Engineer: What is the target, and where does the antibody sit on it?

Analyst: It is an EthD domain-containing protein from Alphaproteobacteria. The modelled site combines helical surfaces with neighbouring loops and a little of one strand. Every gain, loss or lack of change discussed here is, like every structure, computed rather than measured.

Engineer: The target sequence is: MATAVLIVRARLTNMADRQQFDSWYSTEHLPNGVRLYHAQRAWRCWSRTNPLVHIALYEFASVEEADAILDSSALATQMADFDRVWGTGITRTREVVEVAEELYSPA

The starting antibody Fv is: VH: QVQLVQSGAEVKKPGASVKVSCKASGYDFLLYAIHWVRQAPGQGLEWMGRILPDDGFAKYAPRLQDRVTMTRDTSTSTVYMELSSLRSEDTAVYYCARGGAFSSLDYWGQGTTVTVSS VL: DVVMTQSPLSLPVTLGQPASISCKSSQSSVHKYGLFYFHWFQQRPGQSPRRLIYKVSTRASGVPDRFSGSGSGTDFTLKISRVEAEDVGVYYCMQVLNKRLTFGQGTRLEIK

Predicted starting complex, target first:
């Protein structure tokens, strides 16, 4: 079980870009992030309340590994690739969270 | 069906202002950018700027940014473009257009003729 | 500032013959997704422009397959395989660079 997760949120400025963003993230950006960050796994979501909002999650074995991403050349590479395709107008936020508890439904 | 319906023709004197409206229908107004493009008589197309209806944030072409203001009314799904300190060179047809993939302007309004003459 | 240069500016064509329009950008997008920001528009006489081709080569909905687009770097081409009477009008290329949209000066296609 992961002890930390890097959360990356992006808000698109135009719904017409969602299909290409979805495809690009799936085929290139998420896989490259997993490889460059050495994440244990990753997944990504579209917000149900704001269809312009995309969330990517990268799981790490420790808080130290996740925190190290925030100042890494790997992050700089991923940011540059993002900006090369989408420009600097799409706002992103990043947060590392420590997993305090995981519970599973017994069913 | 996506439609952009613009306000009617305007005749203005130099130094005045003009405000053109663009009413959107047939799609979720808040999720797509609206651009403004103008065309002087016998000339090509000039991009003026765009507005994001969700938060009202606009970006203008540098050549026009001190004279143009774009706003929207979310309750009527309408975008407005206001151009101030009009000159004879501002005589043109003004189009609104919806942002498509990679700003490809996928749907256009019918155009609004603005004539600036003394 | 980006400058988009079209040639020819005037293109008389015989019905049924092919036509080709060139567009050159003064600034290149050097990465593979930069080409997605290059588009073509058609303006028939007395009408608003319409999207014809986007992302270099993708035809917009309702555009006949006789229209095609290609290009890379700074050089882009619109082709019409067999010109029809309804193709009369002005064709504009456009590039989005640095979040600004820049149109070419237009190519007037006429039937001779």
């Amino acid at each position: 079980m992961a002890t930390a997760v890097l959360i990356v949120r992006a808000r698109l400025t135009n719904m017409a870009d969602r299909q290409q963003f979805d495809s690009w993230y799936s085929t290139e950006h998420l896989p490259n992030g997993v490889r460059l960050y050495h994440a244990q796994r990753a997944w990504r979501c579209w917000s149900r309340t704001n269809p312009l909002v995309h969330i990517a999650l990268y799981e790490f074995a420790s808080v130290e590994e996740a925190d190290a991403i925030l100042d890494s050349s790997a992050l700089a590479t991923q940011m540059a690739d993002f900006d090369r395709v989408w420009g600097t107008g799409i706002t992103r936020t990043r947060e590392v969270v420590e997993v305090a508890e995981e519970l599973y439904s017994p069913a | 069906q996506v439609q952009l319906v613009q306000s009617g023709a305007e005749v203005k004197k130099p130094g005045a202002s003009v405000k053109v409206s663009c009413k959107a229908s047939g799609y979720d107004f808040l999720l797509y950018a609206i651009h403004w493009v103008r065309q002087a008589p016998g000339q090509g197309l000039e991009w003026m700027g765009r507005i994001l209806p969700d938060d009202g944030f606009a970006k203008y072409a540098p050549r026009l940014q001190d004279r143009v203001t774009m706003t929207r009314d979310t309750s009527t799904s309408t975008v407005y473009m206001e151009l101030s300190s009009l000159r004879s060179e501002d005589t043109a047809v003004y189009y609104c257009a919806r942002g498509g993939a990679f700003s490809s302007l996928d749907y256009w309004g019918q155009g609004t003729t603005v004539t600036v003459s003394s | 500032d980006v400058v988009m240069t079209q040639s020819p500016l005037s293109l008389p064509v015989t019905l049924g013959q092919p036509a080709s329009i060139s567009c050159k950008s003064s600034q290149s997008s050097v990465h593979k997704y930069g080409l997605f920001y290059f588009h073509w528009f058609q303006q028939r006489p007395g009408q608003s422009p319409r999207r014809l081709i986007y992302k270099v080569s993708t035809r917009a909905s309702g555009v006949p397959d006789r229209f095609s687009g290609s290009g890379s770097g700074t050089d882009f081409t619109l082709k019409i395989s067999r010109v029809e009477a309804e193709d009369v009008g002005v064709y504009y290329c456009m590039q989005v660079l640095n979040k600004r949209l820049t149109f070419g000066q237009g190519t007037r296609l006429e039937i001779k």

Analyst: Residues are numbered sequentially along each chain, not by an antibody scheme. Each candidate carries a swap made on the template, meaning the best design so far, and is compared with it.

Engineer: What happens with light-chain K32S, in CDR-L1?

Analyst: It is predicted to impair binding severely. The lysine forms a salt bridge with target E28, and with serine the antibody has no reliable placement on the target. Serine is short and uncharged, so losing that charge pairing is the likely cause. The lysine stays.

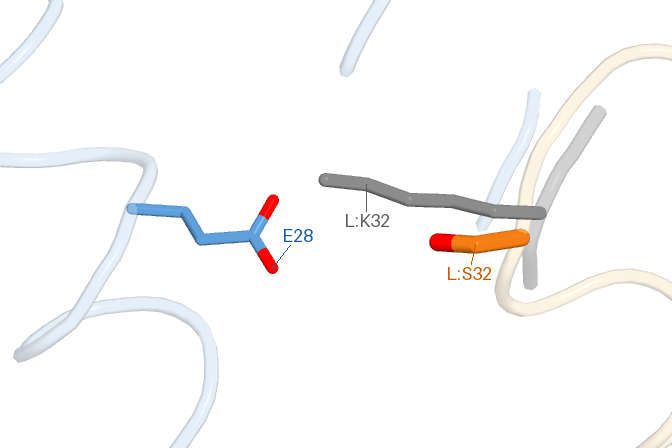
Light-chain K32S is shown with target E28, with the old side chain gray, the new one orange and target residues blue. In every panel, a dashed line is a polar contact in that particular model; the text goes by what most predictions agree on, which may be fewer bonds.

Engineer: How about heavy-chain G99H, in CDR-H3?

Analyst: This swap is predicted to impair binding greatly, and the template is unchanged. The glycine only grazes target N14 and A16. The histidine candidate's pose is too uncertain to read contacts from, but a bulky, rigid ring may be a poor fit beside this stretch of the target.

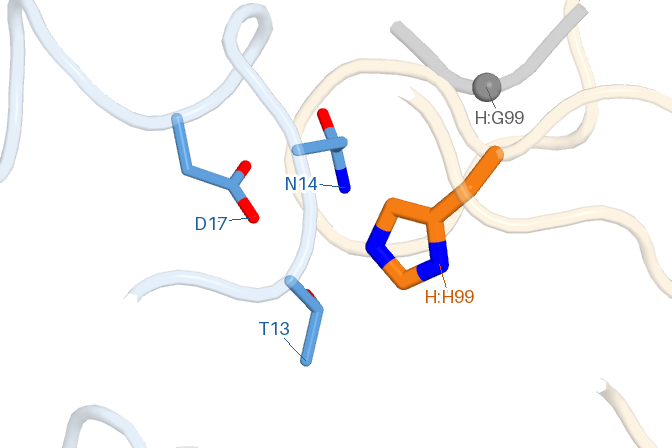
Heavy-chain G99H is shown with target T13, N14 and D17.

Engineer: And heavy-chain G100D, at the neighbouring position?

Analyst: Aspartate there is predicted to impair binding sharply, so it is dropped. The glycine lies lightly against target A16 and D17, and no dependable pose emerges once it is replaced. The added side chain may crowd the interface or restrict the loop's backbone, and repulsion from target D17 could contribute.

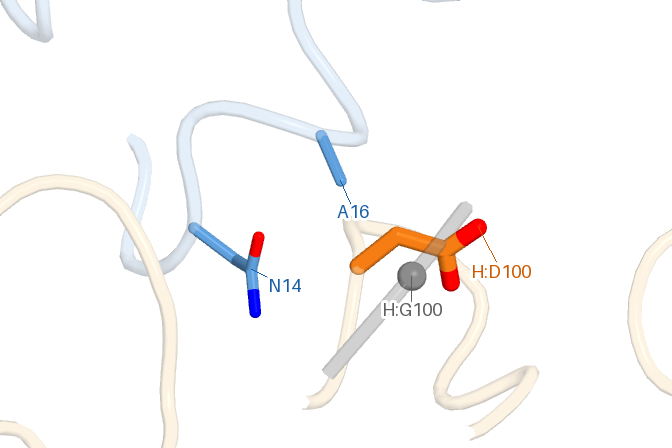
Heavy-chain G100D is laid onto the template's pose, beside target N14 and A16.

Engineer: What does light-chain Y37Q do in CDR-L1?

Analyst: It is predicted to impair binding by a wide margin. The tyrosine hydrogen-bonds to the backbone of target V85, whereas the glutamine candidate cannot be placed with confidence. Glutamine can form hydrogen bonds too, so the tyrosine's advantage probably lies in its reach and in a rigid ring that holds the hydroxyl in position. The template keeps it.

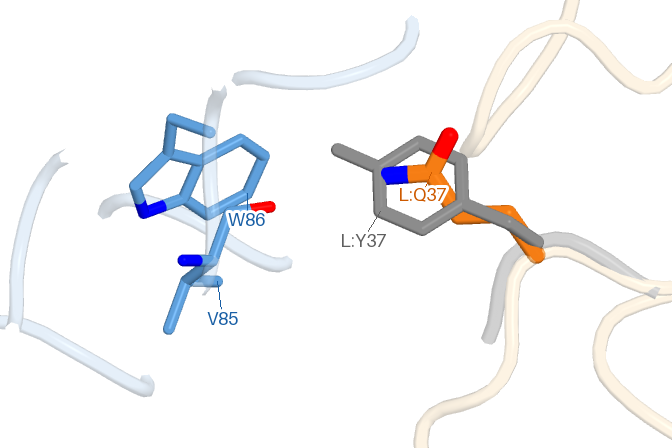
Light-chain Y37Q is laid onto the template's pose, beside target V85 and W86.

Engineer: In the same loop, how does light-chain Y33V fare?

Analyst: Valine is predicted to impair binding, though less drastically than the preceding swaps, and is not kept. The tyrosine rests against target W24, E28 and V85 and hydrogen-bonds to that glutamate. The new pose is uncertain, but valine is shorter and has no hydroxyl, which suggests that being hydrophobic is not enough here.

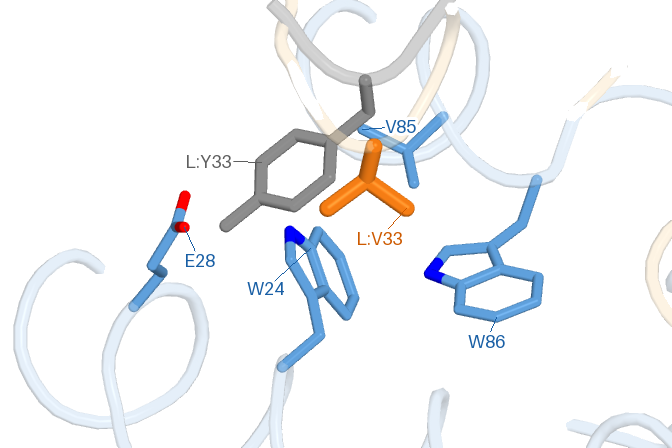
Light-chain Y33V is shown with target W24, E28, V85 and W86.

Engineer: What comes of heavy-chain G99E, in CDR-H3?

Analyst: Glutamate is predicted to improve binding, and this candidate becomes the template. Where glycine only brushes the target, glutamate hydrogen-bonds to target T13 and N14 and packs against the asparagine. Elsewhere, heavy-chain A33 gains a backbone-to-backbone hydrogen bond with target T13, heavy-chain D54 gains a hydrogen bond to target N50, and heavy-chain Y32 trades its contact with target A16 for N14.

The new carboxylate lies near the like charge of target D17, but the gains apparently outweigh that. Given the histidine result, the position seems to reward a flexible side chain that can reach these polar partners, rather than bulk alone.

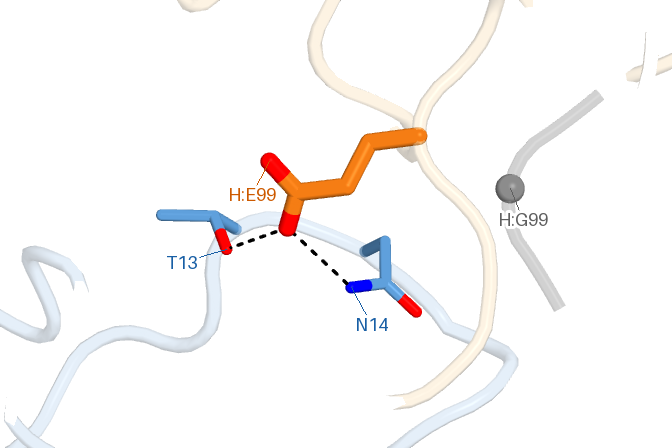
Heavy-chain G99E is shown with target T13 and N14.

Engineer: How about light-chain G34E, in CDR-L1?

Analyst: That swap is predicted to improve binding, so it joins heavy-chain G99E in the template. Both glycine and glutamate make only marginal contact with target R84, so the contacts do not explain the gain. Longer-range attraction between the acid and the arginine is one possibility.

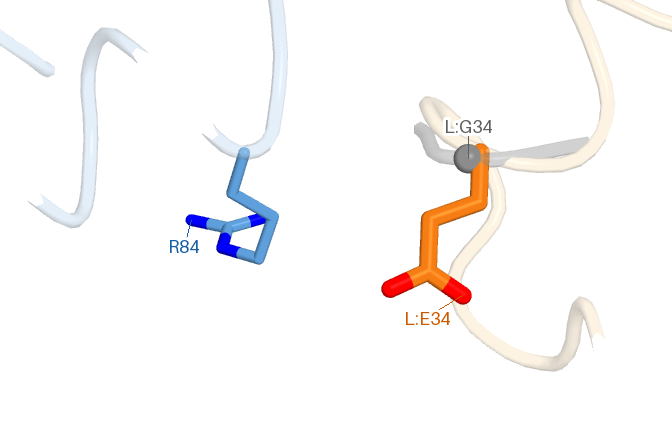
Light-chain G34E is shown with target R84.

Engineer: What happens with heavy-chain G100K, in CDR-H3?

Analyst: Lysine is predicted to impair binding severely and is set aside. In the current template, the glycine's backbone hydrogen-bonds to target N14, while the lysine candidate has no trustworthy pose. Since both an acid and a base fare badly here, limited space or backbone geometry is a better explanation than charge.

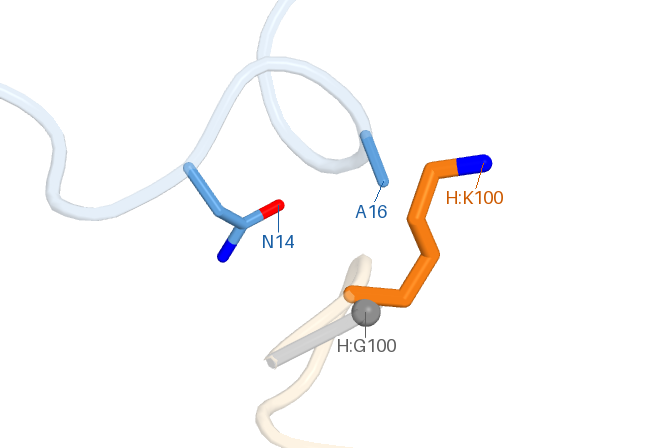
Heavy-chain G100K is laid onto the template's pose, beside target N14 and A16.

Engineer: And heavy-chain L52Y, in CDR-H2?

Analyst: It is predicted to impair binding greatly. The antibody's leucine nestles against target R11, T13 and the target's own L52. With tyrosine, the arrangement of the complex is unresolved. A longer, flat ring with a polar tip may not fit a spot that suits a compact aliphatic group, and leucine remains.

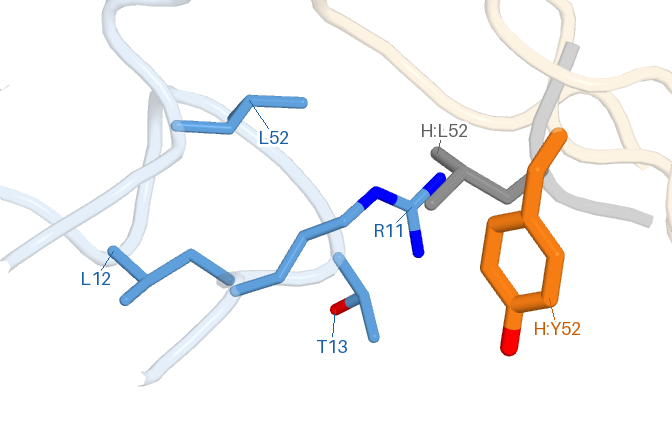
Heavy-chain L52Y is shown with target R11, L12, T13 and L52.

Engineer: What does heavy-chain Y32R do in CDR-H1?

Analyst: Arginine is predicted to impair binding heavily, so the tyrosine stays. Tyrosine packs against target N14 and M15, and arginine keeps only the N14 contact. Light-chain E34 settles against target R84 in this candidate, without making up the difference. Losing the aromatic surface against methionine is a plausible cause, though it may not account for so large a drop.

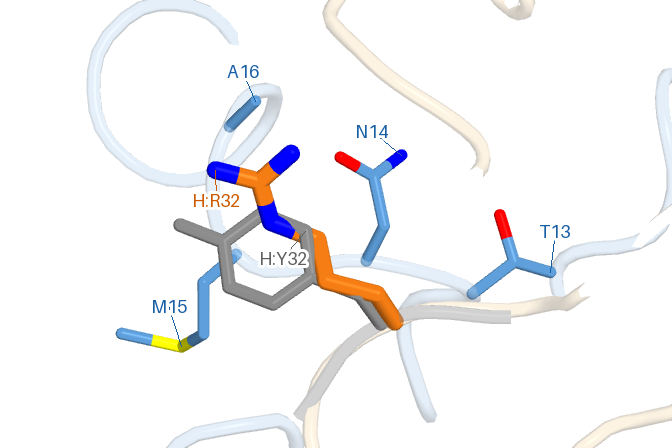
Heavy-chain Y32R is shown with target T13, N14, M15 and A16.

Engineer: How does heavy-chain G100P fare in CDR-H3?

Analyst: This swap is predicted to impair binding sharply and is not carried forward. The glycine's backbone hydrogen bond to target N14 gives way to a complex with no reliable pose. Proline adds bulk, constrains the backbone and lacks an amide hydrogen. Together with aspartate and lysine, it suggests that this position depends on glycine's small size or conformational freedom.

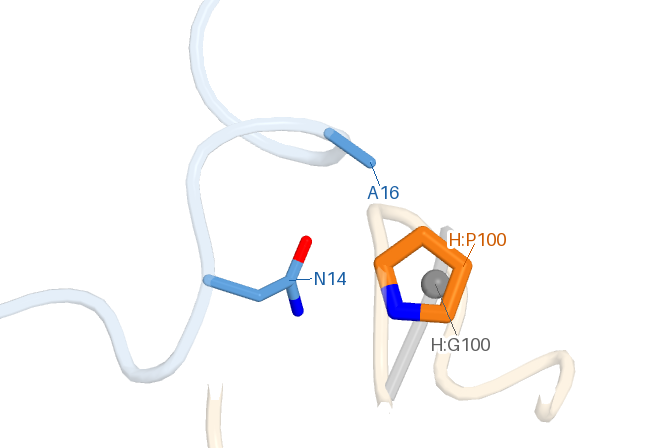
Heavy-chain G100P is laid onto the template's pose, beside target N14 and A16.

Engineer: What comes of heavy-chain L30F, in CDR-H1?

Analyst: Predicted binding is about the same, and the template keeps leucine. Either side chain only skims target L52. The position appears to lie at the rim of the interface, where a larger hydrophobic group has little to gain or disturb.

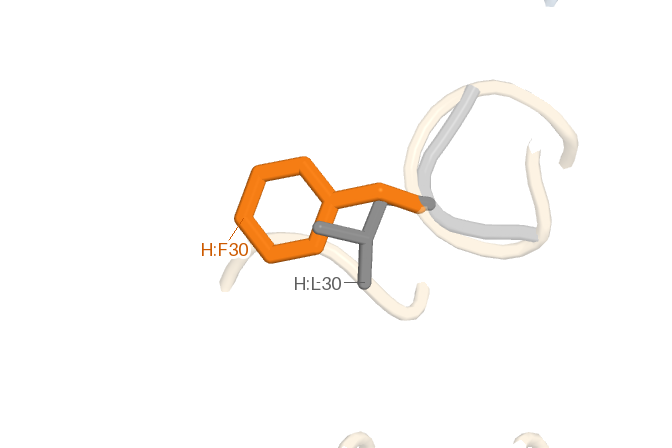
Heavy-chain L30F is shown with no target residue close enough to be drawn.

Engineer: How about heavy-chain A101G, in CDR-H3?

Analyst: It is predicted to leave binding essentially unchanged, so alanine stays. Both residues have just glancing contact with target N14, A16 and D17. The methyl group seems to contribute little, even though the position before it is so sensitive.

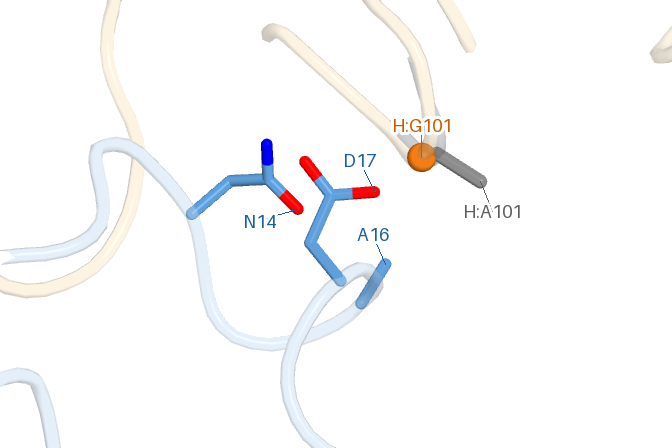
Heavy-chain A101G is shown with target N14, A16 and D17.

Engineer: And heavy-chain A33W, in CDR-H1?

Analyst: Tryptophan is predicted to impair binding severely, leaving the template as it is. The alanine's backbone hydrogen-bonds to the backbone of target T13, and the tryptophan candidate cannot be positioned reliably. Such a bond requires the main chains to approach closely, which a large indole probably prevents.

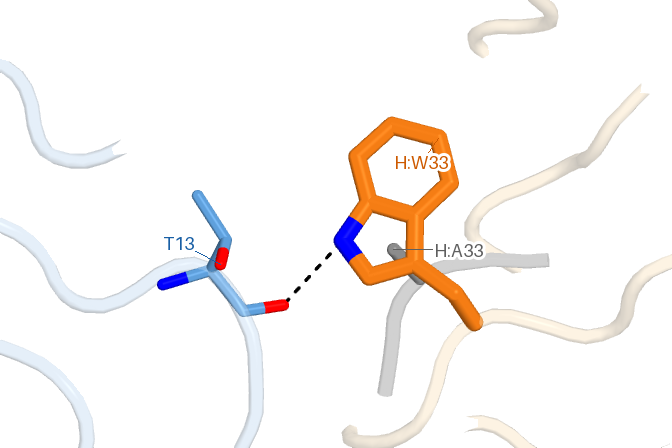
Heavy-chain A33W is shown with target T13.

Engineer: What happens with heavy-chain F57E, in CDR-H2?

Analyst: The swap is predicted to improve binding and enters the template. Phenylalanine has no consistent contact with the target, whereas glutamate forms a salt bridge with target R11. That arginine already pairs with heavy-chain D54, so the gain likely comes from surrounding its positive charge more fully with acidic partners.

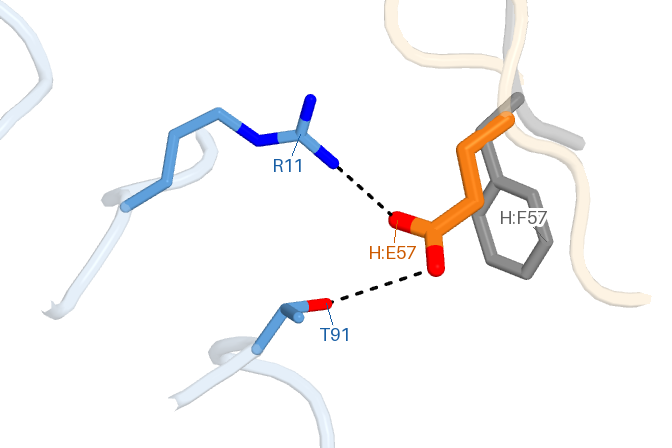
Heavy-chain F57E is shown with target R11 and T91.

Engineer: Which design comes out best overall?

Analyst: The one carrying heavy-chain G99E, light-chain G34E and heavy-chain F57E. Together they are predicted to improve binding greatly over the start, and the interface is modelled with confidence. Its sequence is: VH: QVQLVQSGAEVKKPGASVKVSCKASGYDFLLYAIHWVRQAPGQGLEWMGRILPDDGEAKYAPRLQDRVTMTRDTSTSTVYMELSSLRSEDTAVYYCAREGAFSSLDYWGQGTTVTVSS VL: DVVMTQSPLSLPVTLGQPASISCKSSQSSVHKYELFYFHWFQQRPGQSPRRLIYKVSTRASGVPDRFSGSGSGTDFTLKISRVEAEDVGVYYCMQVLNKRLTFGQGTRLEIK

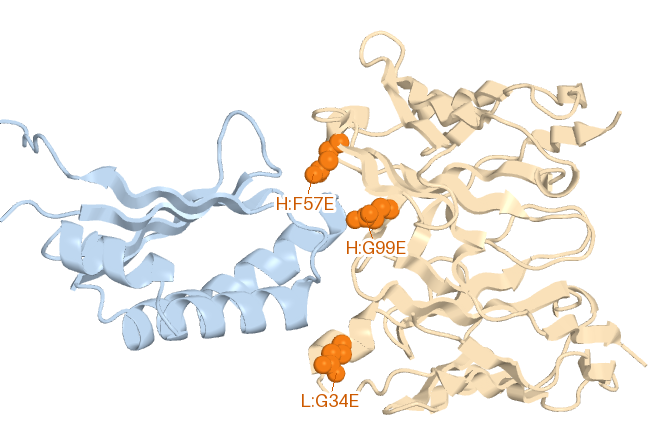
The whole final complex is shown with the target pale blue, the binder pale orange and the side chains that differ from the start as orange spheres.

Engineer: So what does this target want from a binder?

Analyst: Around target R11, the predictions favor acidic side chains, with heavy-chain D54, D55 and E57 forming salt bridges and the compact heavy-chain L52 packing alongside. Along target T13 to D17, they favor a close fit: glutamate at heavy-chain 99 for hydrogen bonding, glycine at heavy-chain 100 and alanine at heavy-chain 33 for backbone contact, and heavy-chain Y32 against target N14 and M15. Heavy-chain L31 and F102 add hydrophobic packing and backbone hydrogen bonds, though no swap tests them.

On the light-chain side, the predictions favor tyrosines at 33 and 37, which combine packing with hydrogen bonds across target W24, E28, V85 and W86. They also prefer glutamate at light-chain 34, near target R84, and lysine at light-chain 32, although its starting salt bridge is not seen in the final model. Light-chain K99, also untested, contacts target T88 and G89.

They disfavor replacing heavy-chain G100, putting bulky rings at heavy-chain 33, 52 or 99, and giving up the interface tyrosines. Heavy-chain 30 and 101 tolerate the swaps tried, with no predicted benefit.